Biochemist: The target is an XRE family transcriptional regulator from Eubacteriales: MDANYREIGRRIARRRKQLGLKQSEVEELADIGYKYLSNIERGISIPSIEVILRLSAALDTTPDEFLVGTAHTENEDWKQVAQLLSTLSPAQLKLARSLLVWLSEQELA

The starting binder is a nanobody, numbered sequentially along its chain: QVQLQESGGGLVQPGGSLRLSCAASGSVSSIVDMGWYRQPPGKQREWVATIWDDGETDYADSVKGRFAISRDNAKNTVYLQMNDLKPEDTAVYYCNADTPDDESWGQGTQVTVSS

Here is the predicted structure of the unmutated complex.
């Protein structure tokens, strides 16, 4: 589980604590399953957009309180690769796509 | 599965200081965060402070600058240092710990700020 989801969960927990609510009370207000909020707050479960909206409403706030500044992944090396891809011709991109599919199927030690 | 034991409550004059302790036992390795809540007489319980598993701290606006939460990992104990106490800080103070499966609460310790 990368750090972005852990940070989102902490912000949800922080807002809940600020409002003086228990996890079970928020689960009821947001109409989400038993113990699901605990998993979200720990970064174990990745909440859907709909769940984020329900939690925002239940916690009297907006999704940006939970999400702003968390868009970066734990590993941003892919952006450097993406930048290289943007310089390629259509023919090179077709080959690169095939190579990336092949690579994604490999188990690296 | 986590048991919490508060201590350190008592009677103190306005402007005084008090330090609460909360010792955790049981499945302590599963604790994600610990903190303090309080219930003033005739009012609903309110959040006071939290210390997270990475050591960051958060405080309610009403106590920021006067209270400090800290943790002694060797003793599995969280402390709440309360300075510049005011009559409105009078409450039963509860220790809380969140784990992946549930939350645990202590039985509470009374803090009374009275002249």
């Amino acid at each position: 589980m990368d750090a972005n989801y852990r940070e989102i969960g902490r912000r949800i927990a922080r807002r809940r604590k600020q409002l003086g609510l228990k996890q079970s009370e928020v689960e009821e207000l947001a109409d989400i399953g038993y113990k699901y909020l605990s998993n979200i707050e720990r970064g174990i479960s990745i909440p859907s957009i709909e769940v984020i909206l329900r939690l925002s409403a239940a916690l009297d706030t907006t999704p940006d309180e939970f999400l702003v500044g968390t868009a970066h992944t734990e590993n941003e090396d892919w952006k450097q690769v993406a930048q290289l891809l943007s310089t390629l011709s259509p023919a090179q991109l077709k080959l690169a796509r095939s190579l990336l599919v092949w690579l994604s199927e490999q188990e690296l030690a | 599965q986590v048991q919490l034991q508060e201590s350190g409550g008592g009677l103190v004059q306005p402007g005084g200081s008090l330090r609460l302790s909360c010792a955790a036992s049981g499945s302590v390795s599963s604790i994600v965060d610990m903190g303090w809540y309080r219930q003033p007489p005739g009012k609903q319980r309110e959040w006071v402070a939290t210390i997270w598993d990475d050591g960051e701290t958060d405080y309610a606006d009403s106590v920021k600058g006067r209270f400090a939460i800290s943790r002694d990992n060797a003793k599995n104990t969280v402390y709440l240092q309360m300075n510049d106490l005011k009559p409105e800080d009078t409450a039963v103070y509860y220790c809380n710990a969140d784990t992946p499966d549930d939350e645990s609460w202590g039985q509470g310790t009374q803090v009374t700020v009275s002249s």

How does it sit?

Structural biologist: Every structure and outcome here is a prediction of the interface, not a lab measurement. The nanobody covers a basic, largely helical patch. In CDR2, W52 lies against the target's R10, A13, R14 and K17, while nearby acids pair with R6, R10 and R14. CDR1's D33 and CDR3's D98 both reach target K17, and D98 also pairs with R16. Framework W47 rests on K17 and Q18.

Biochemist: Briefly, what should E56D + D101E do to binding?

Structural biologist: No real effect is expected. Binder residue 56 keeps its salt bridge to target R10, and 101 still only grazes K35. Both swaps change length but preserve charge.

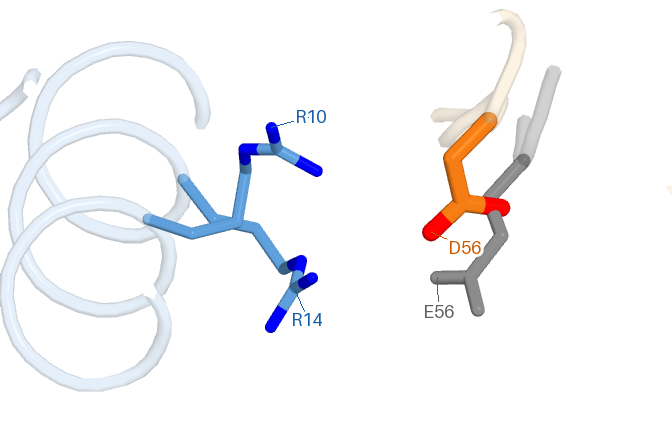
E56D near target R10 and R14, with the old side chain gray, the new one orange and target residues blue. The close-ups each come from a single predicted structure, whose polar contacts are dashed; the text counts only contacts that most of the models share.

Biochemist: T50Q + D58W + D101W: good idea or bad?

Structural biologist: Bad, with weaker binding predicted and no reliable pose. In the parent sequence, CDR2's T50 touches target K17 and D58 pairs with R14. Added bulk or lost charge could be responsible.

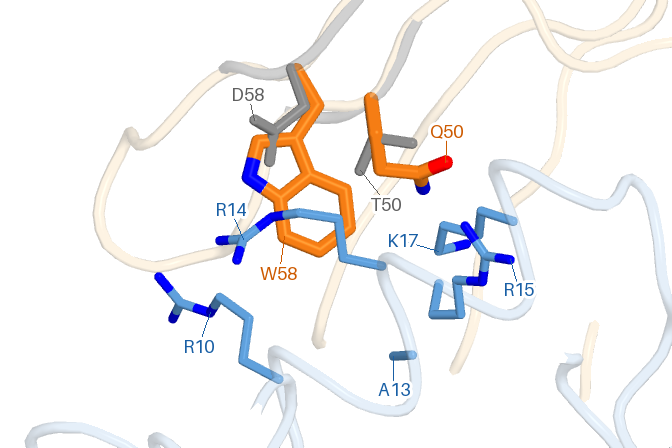
D58W and T50Q laid onto the earlier design's pose, near target R10, R14 and K17.

Biochemist: How would you categorise V32S + D33N?

Structural biologist: Affinity-enhancing in the prediction, so it becomes the parent sequence. In CDR1, S32 still rests on target R42, and N33 hydrogen-bonds to K17 in place of a salt bridge. Binder E103 gains a salt bridge to R16. Neither swap can be credited alone.

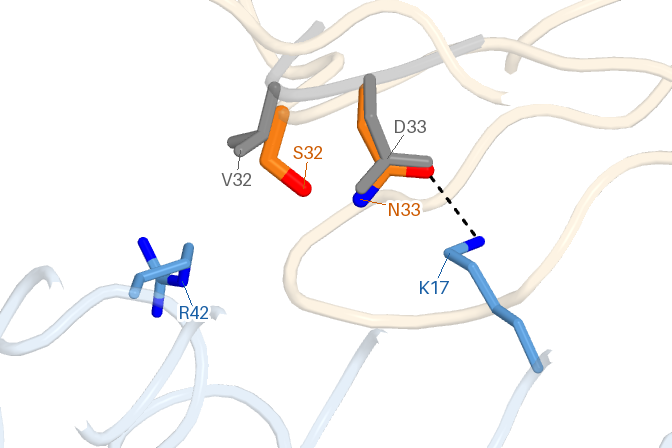
D33N and V32S with target K17 and R42.

Biochemist: What is expected of D98S + D101P?

Structural biologist: Diminished binding is expected. These CDR3 swaps remove salt bridges from 98 to target R16 and K17, and from 101 to K35. Serine finds no stable partner, proline just leans on K35, and the pose shifts.

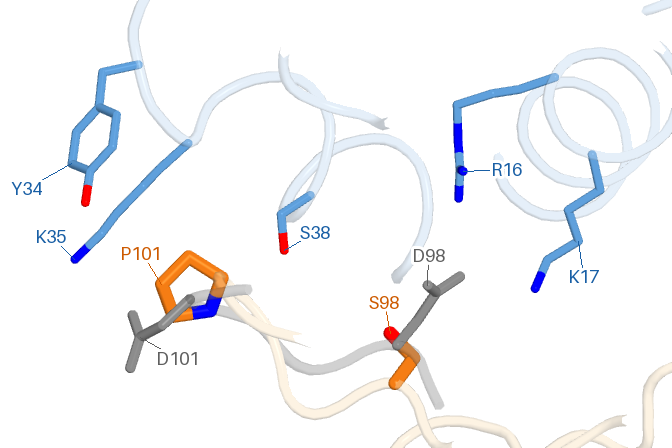
D101P and D98S with target R16, K17 and K35.

Biochemist: Is T50E a good idea?

Structural biologist: No, predicted binding drops sharply. Threonine sits against target K17, but glutamate yields no dependable pose. An acid beside a lysine looks attractive, though partly burying its charge may cost more than it returns.

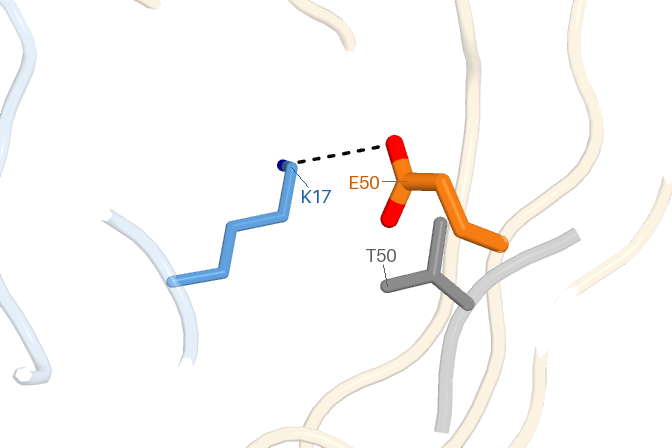
T50E beside target K17.

Biochemist: Which category fits N96K?

Structural biologist: Strongly affinity-reducing, as modelled. N96 in CDR3 only brushes target K17, yet lysine leaves the pose unresolved. Repulsion from this positive patch is a plausible cause.

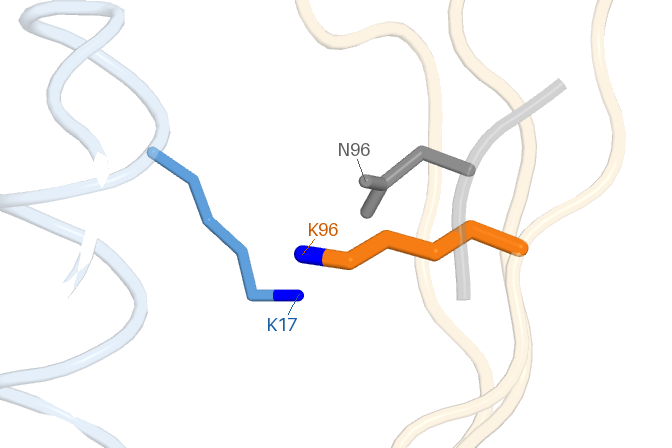
N96K beside target K17.

Biochemist: What should W52F + E56D + D58E do?

Structural biologist: They are expected to weaken binding. The smaller ring at 52 keeps target R10 and A13 but loses K17. D56 now falls short of a salt bridge to R10, while E58 still pairs with R14. The reduced contact may explain it.

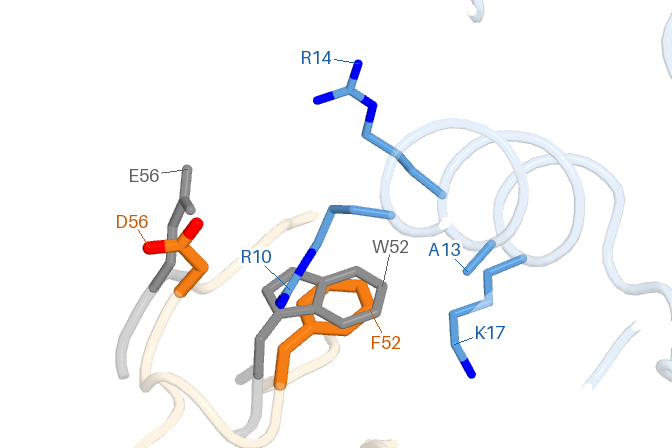
W52F and E56D near target R10, A13, R14 and K17.

Biochemist: Good or bad: W52F + N96G + P100F?

Structural biologist: Bad, as computed affinity falls. F52 touches only target R10, G96 makes no lasting contact, and F100 keeps R42 but loses proline's backbone hydrogen bond to S38. Again phenylalanine covers less of the helix than tryptophan, though the other swaps may contribute.

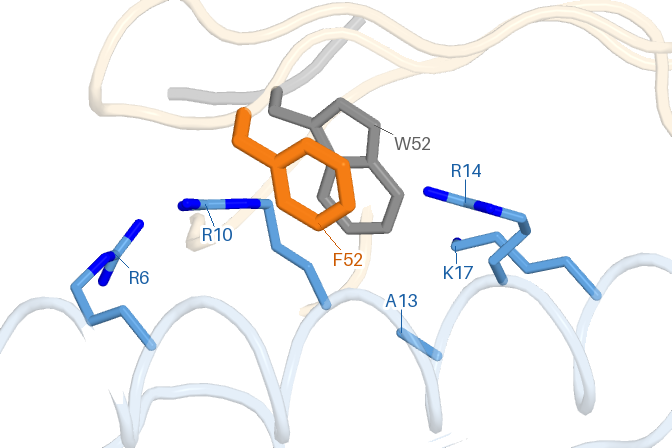
W52F near target R10, A13 and K17.

Biochemist: How do you class D98W + D101E?

Structural biologist: Affinity-reducing, by prediction. W98 lies on target Q23 instead of pairing with R16 and K17, and binder E103 loses R16 too. Since E101 preserves the salt bridge to K35, I suspect the missing acid at 98.

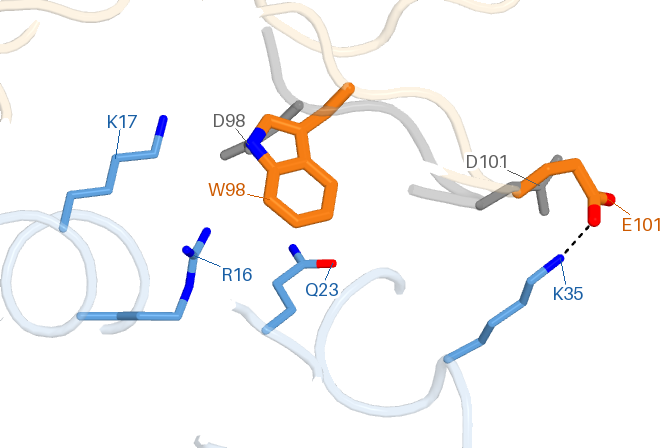
D98W and D101E with target R16, K17, Q23 and K35.

Biochemist: What is the expected effect of W52D?

Structural biologist: A large expected loss of binding, with no trustworthy pose. Tryptophan covers target R10, A13 and K17. Aspartate complements the patch's charge but probably cannot replace that broad surface.

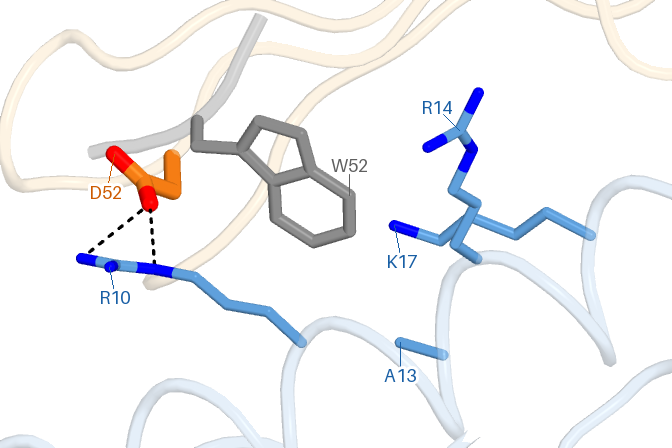
W52D near target R10, A13 and K17.

Biochemist: D58E + D98I: a good move?

Structural biologist: No, modelled binding drops. E58 retains target R14, but I98 gives up R16 and K17 to rest on Q23. A hydrophobic side chain seems a poor substitute for those salt bridges.

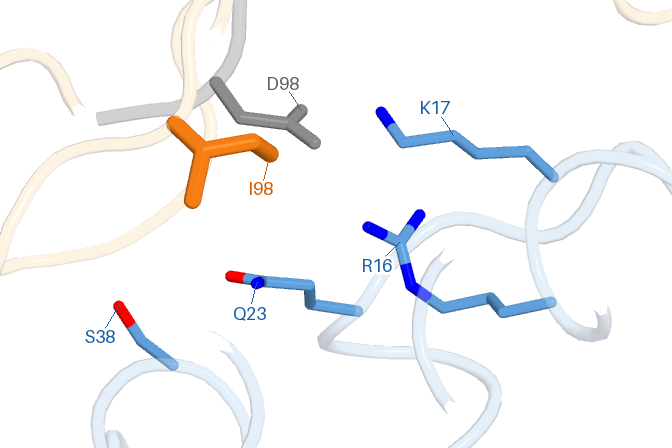
D98I with target R16, K17 and Q23.

Biochemist: And the category for D98E?

Structural biologist: Predicted to be affinity-enhancing, and carried forward. Glutamate keeps the salt bridges to target R16 and K17 and remains near the like-charged E41. Its extra reach may ease the fit, although CDR2's contacts also rearrange, so the cause is uncertain.

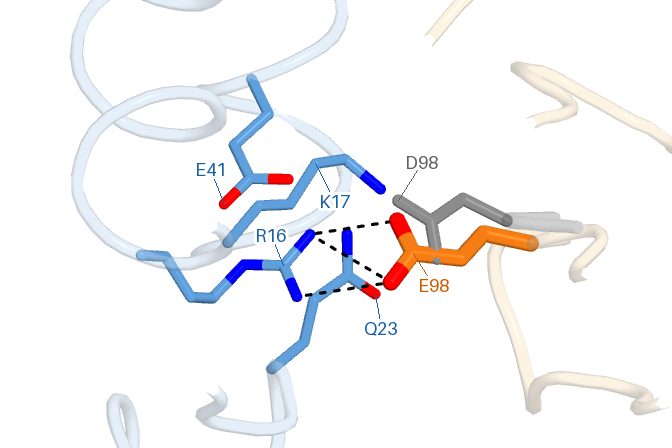
D98E with target R16, K17 and E41.

Biochemist: What should T50Y + D58F + T99S do?

Structural biologist: Expect diminished binding. Y50 lies against target K17 and hydrogen-bonds to R14's backbone, and F58 covers R10 and R14. Position 99 hardly engages either way. The new contacts may not repay the lost salt bridge between 58 and R14.

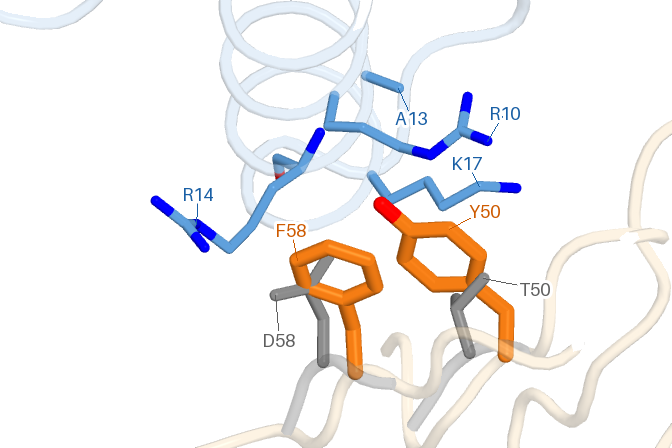
T50Y and D58F near target R10, R14 and K17.

Biochemist: N33I: good idea or bad?

Structural biologist: Bad, with a steep fall in predicted affinity. Isoleucine cannot make asparagine's hydrogen bond to target K17 and only skims K17 and E41. Binder W47 also loses Q18. Position 33 appears to need a polar group.

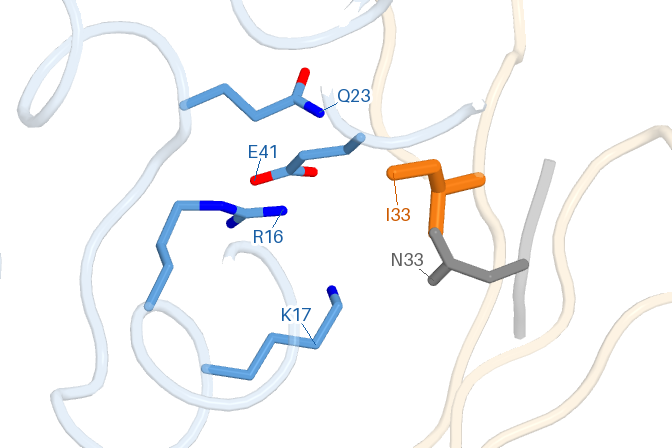
N33I near target K17 and E41.

Biochemist: How would you class D54S?

Structural biologist: About affinity-neutral in the prediction, so the parent sequence stays. This CDR2 residue loses its salt bridges to target R6 and R10. Binder D58 and the backbone of T57 pick up R10, which may compensate.

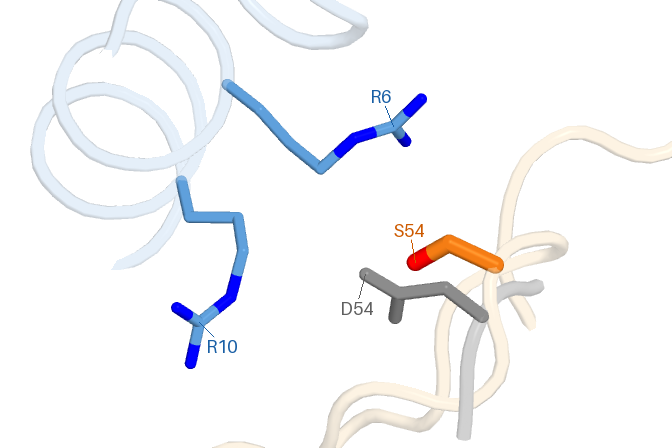
D54S with target R6 and R10.

Biochemist: What is expected from S32T + D53S?

Structural biologist: Binding is expected to improve, and both swaps are kept. T32 stays on target R42, while S53 gives up a salt bridge to R6. Binder E56 pairs with R10, and P100 settles against K35. The acid at 53 seems dispensable, but the source of the gain is unclear.

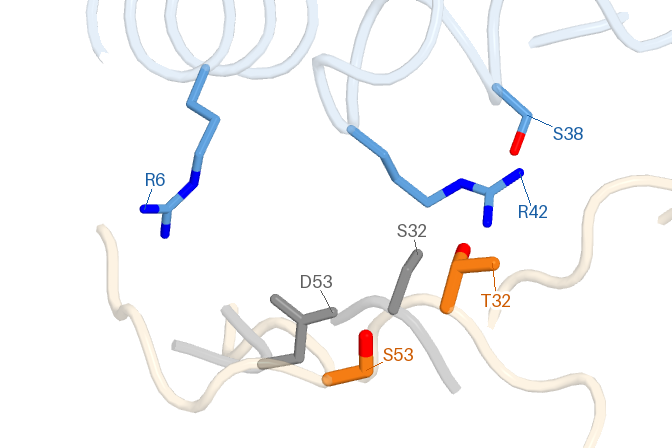
S32T and D53S with target R6 and R42.

Biochemist: Is E56V + D101N + D102H a good idea?

Structural biologist: Yes, predicted affinity rises, making this the parent sequence. V56 trades salt bridges to target R6 and R10 for packing on R10. N101 gives up a salt bridge to K35 and a hydrogen bond to Y34, but rests against both, hydrogen-bonds to E27 and makes a backbone hydrogen bond with Q23. H102 just brushes Y34. A neutral amide plausibly suits E27 better than an acid does, though the swaps come together.

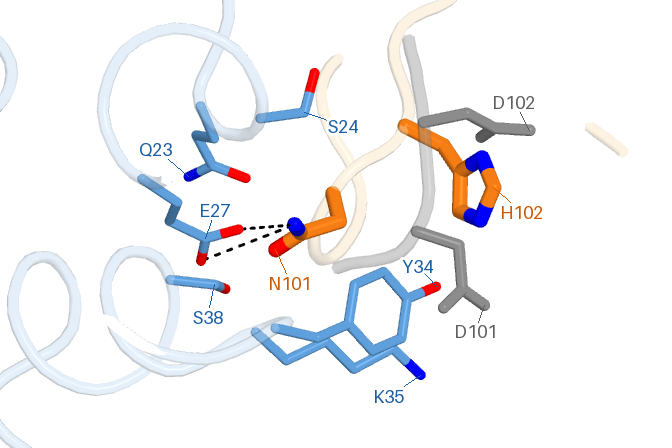
D101N and D102H near target Q23, E27, Y34 and K35.

Biochemist: Which category for D54M + E98M + P100K?

Structural biologist: Strongly affinity-reducing in the prediction, with no credible pose. The methionines remove acids that pair with target R10, R16 and K17, and K100 adds positive charge near K35 and R42. All could undermine the charge match.

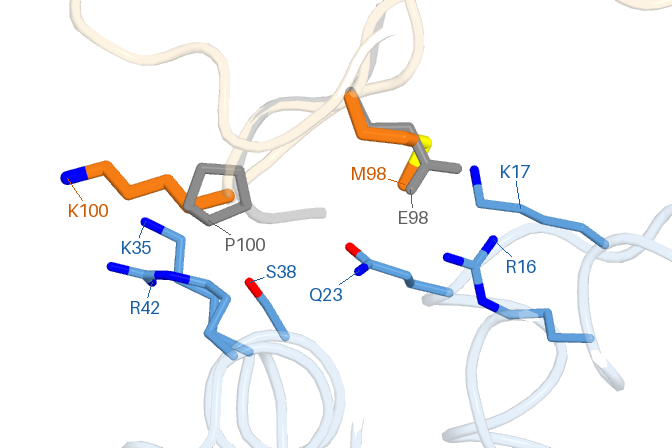
P100K and E98M laid onto the earlier design's pose, near target R16, K17, K35 and R42.

Biochemist: What should D58E + N101V do?

Structural biologist: They are expected to reduce binding. E58 still pairs with target R14. V101 keeps Y34 and K35 but loses the hydrogen bonds to Q23 and E27. That may matter, but every variant containing D58E also fares worse, so I cannot apportion the loss.

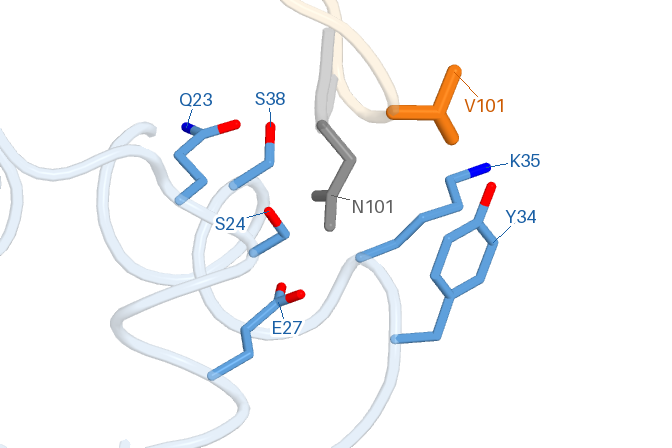
N101V near target Q23, E27, Y34 and K35.

Biochemist: Which design comes out best overall?

Structural biologist: The one carrying V32T + D33N + D53S + E56V + D98E + D101N + D102H. Its interface is confidently modelled, and it is predicted to bind far better than the start: QVQLQESGGGLVQPGGSLRLSCAASGSVSSITNMGWYRQPPGKQREWVATIWSDGVTDYADSVKGRFAISRDNAKNTVYLQMNDLKPEDTAVYYCNAETPNHESWGQGTQVTVSS

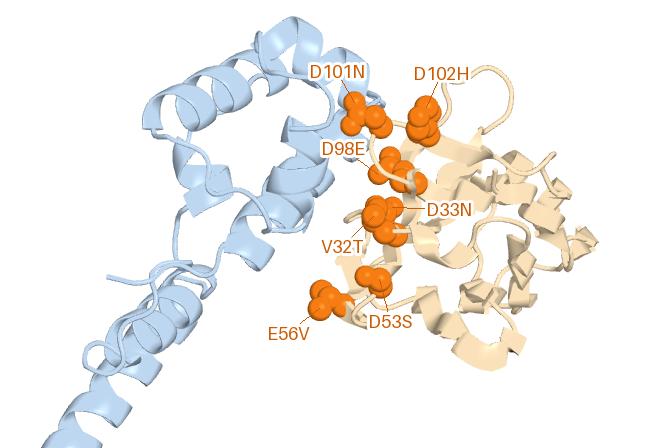
The final complex, with the target pale blue, the binder pale orange and side chains that differ from the start as orange spheres.

Biochemist: So what does this target want from a binder?

Structural biologist: The predictions favor well-placed acids around broad aromatic packing. Keep binder W52 over target R10 and A13, and W47 against R14, K17 and Q18. Glutamate at 98 suits R16 and K17, and aspartate at 58 suits R14. Asparagine is favored at 33 for K17 and, less certainly, at 101 for Q23 and E27, while threonine at 32 sits on R42.

More negative charge is not always better, since the acids at 53, 54 and 56 appear replaceable. The predictions argue against shrinking W52, removing the acid at 98, or introducing isoleucine at 33, glutamate at 50 or lysine at 96.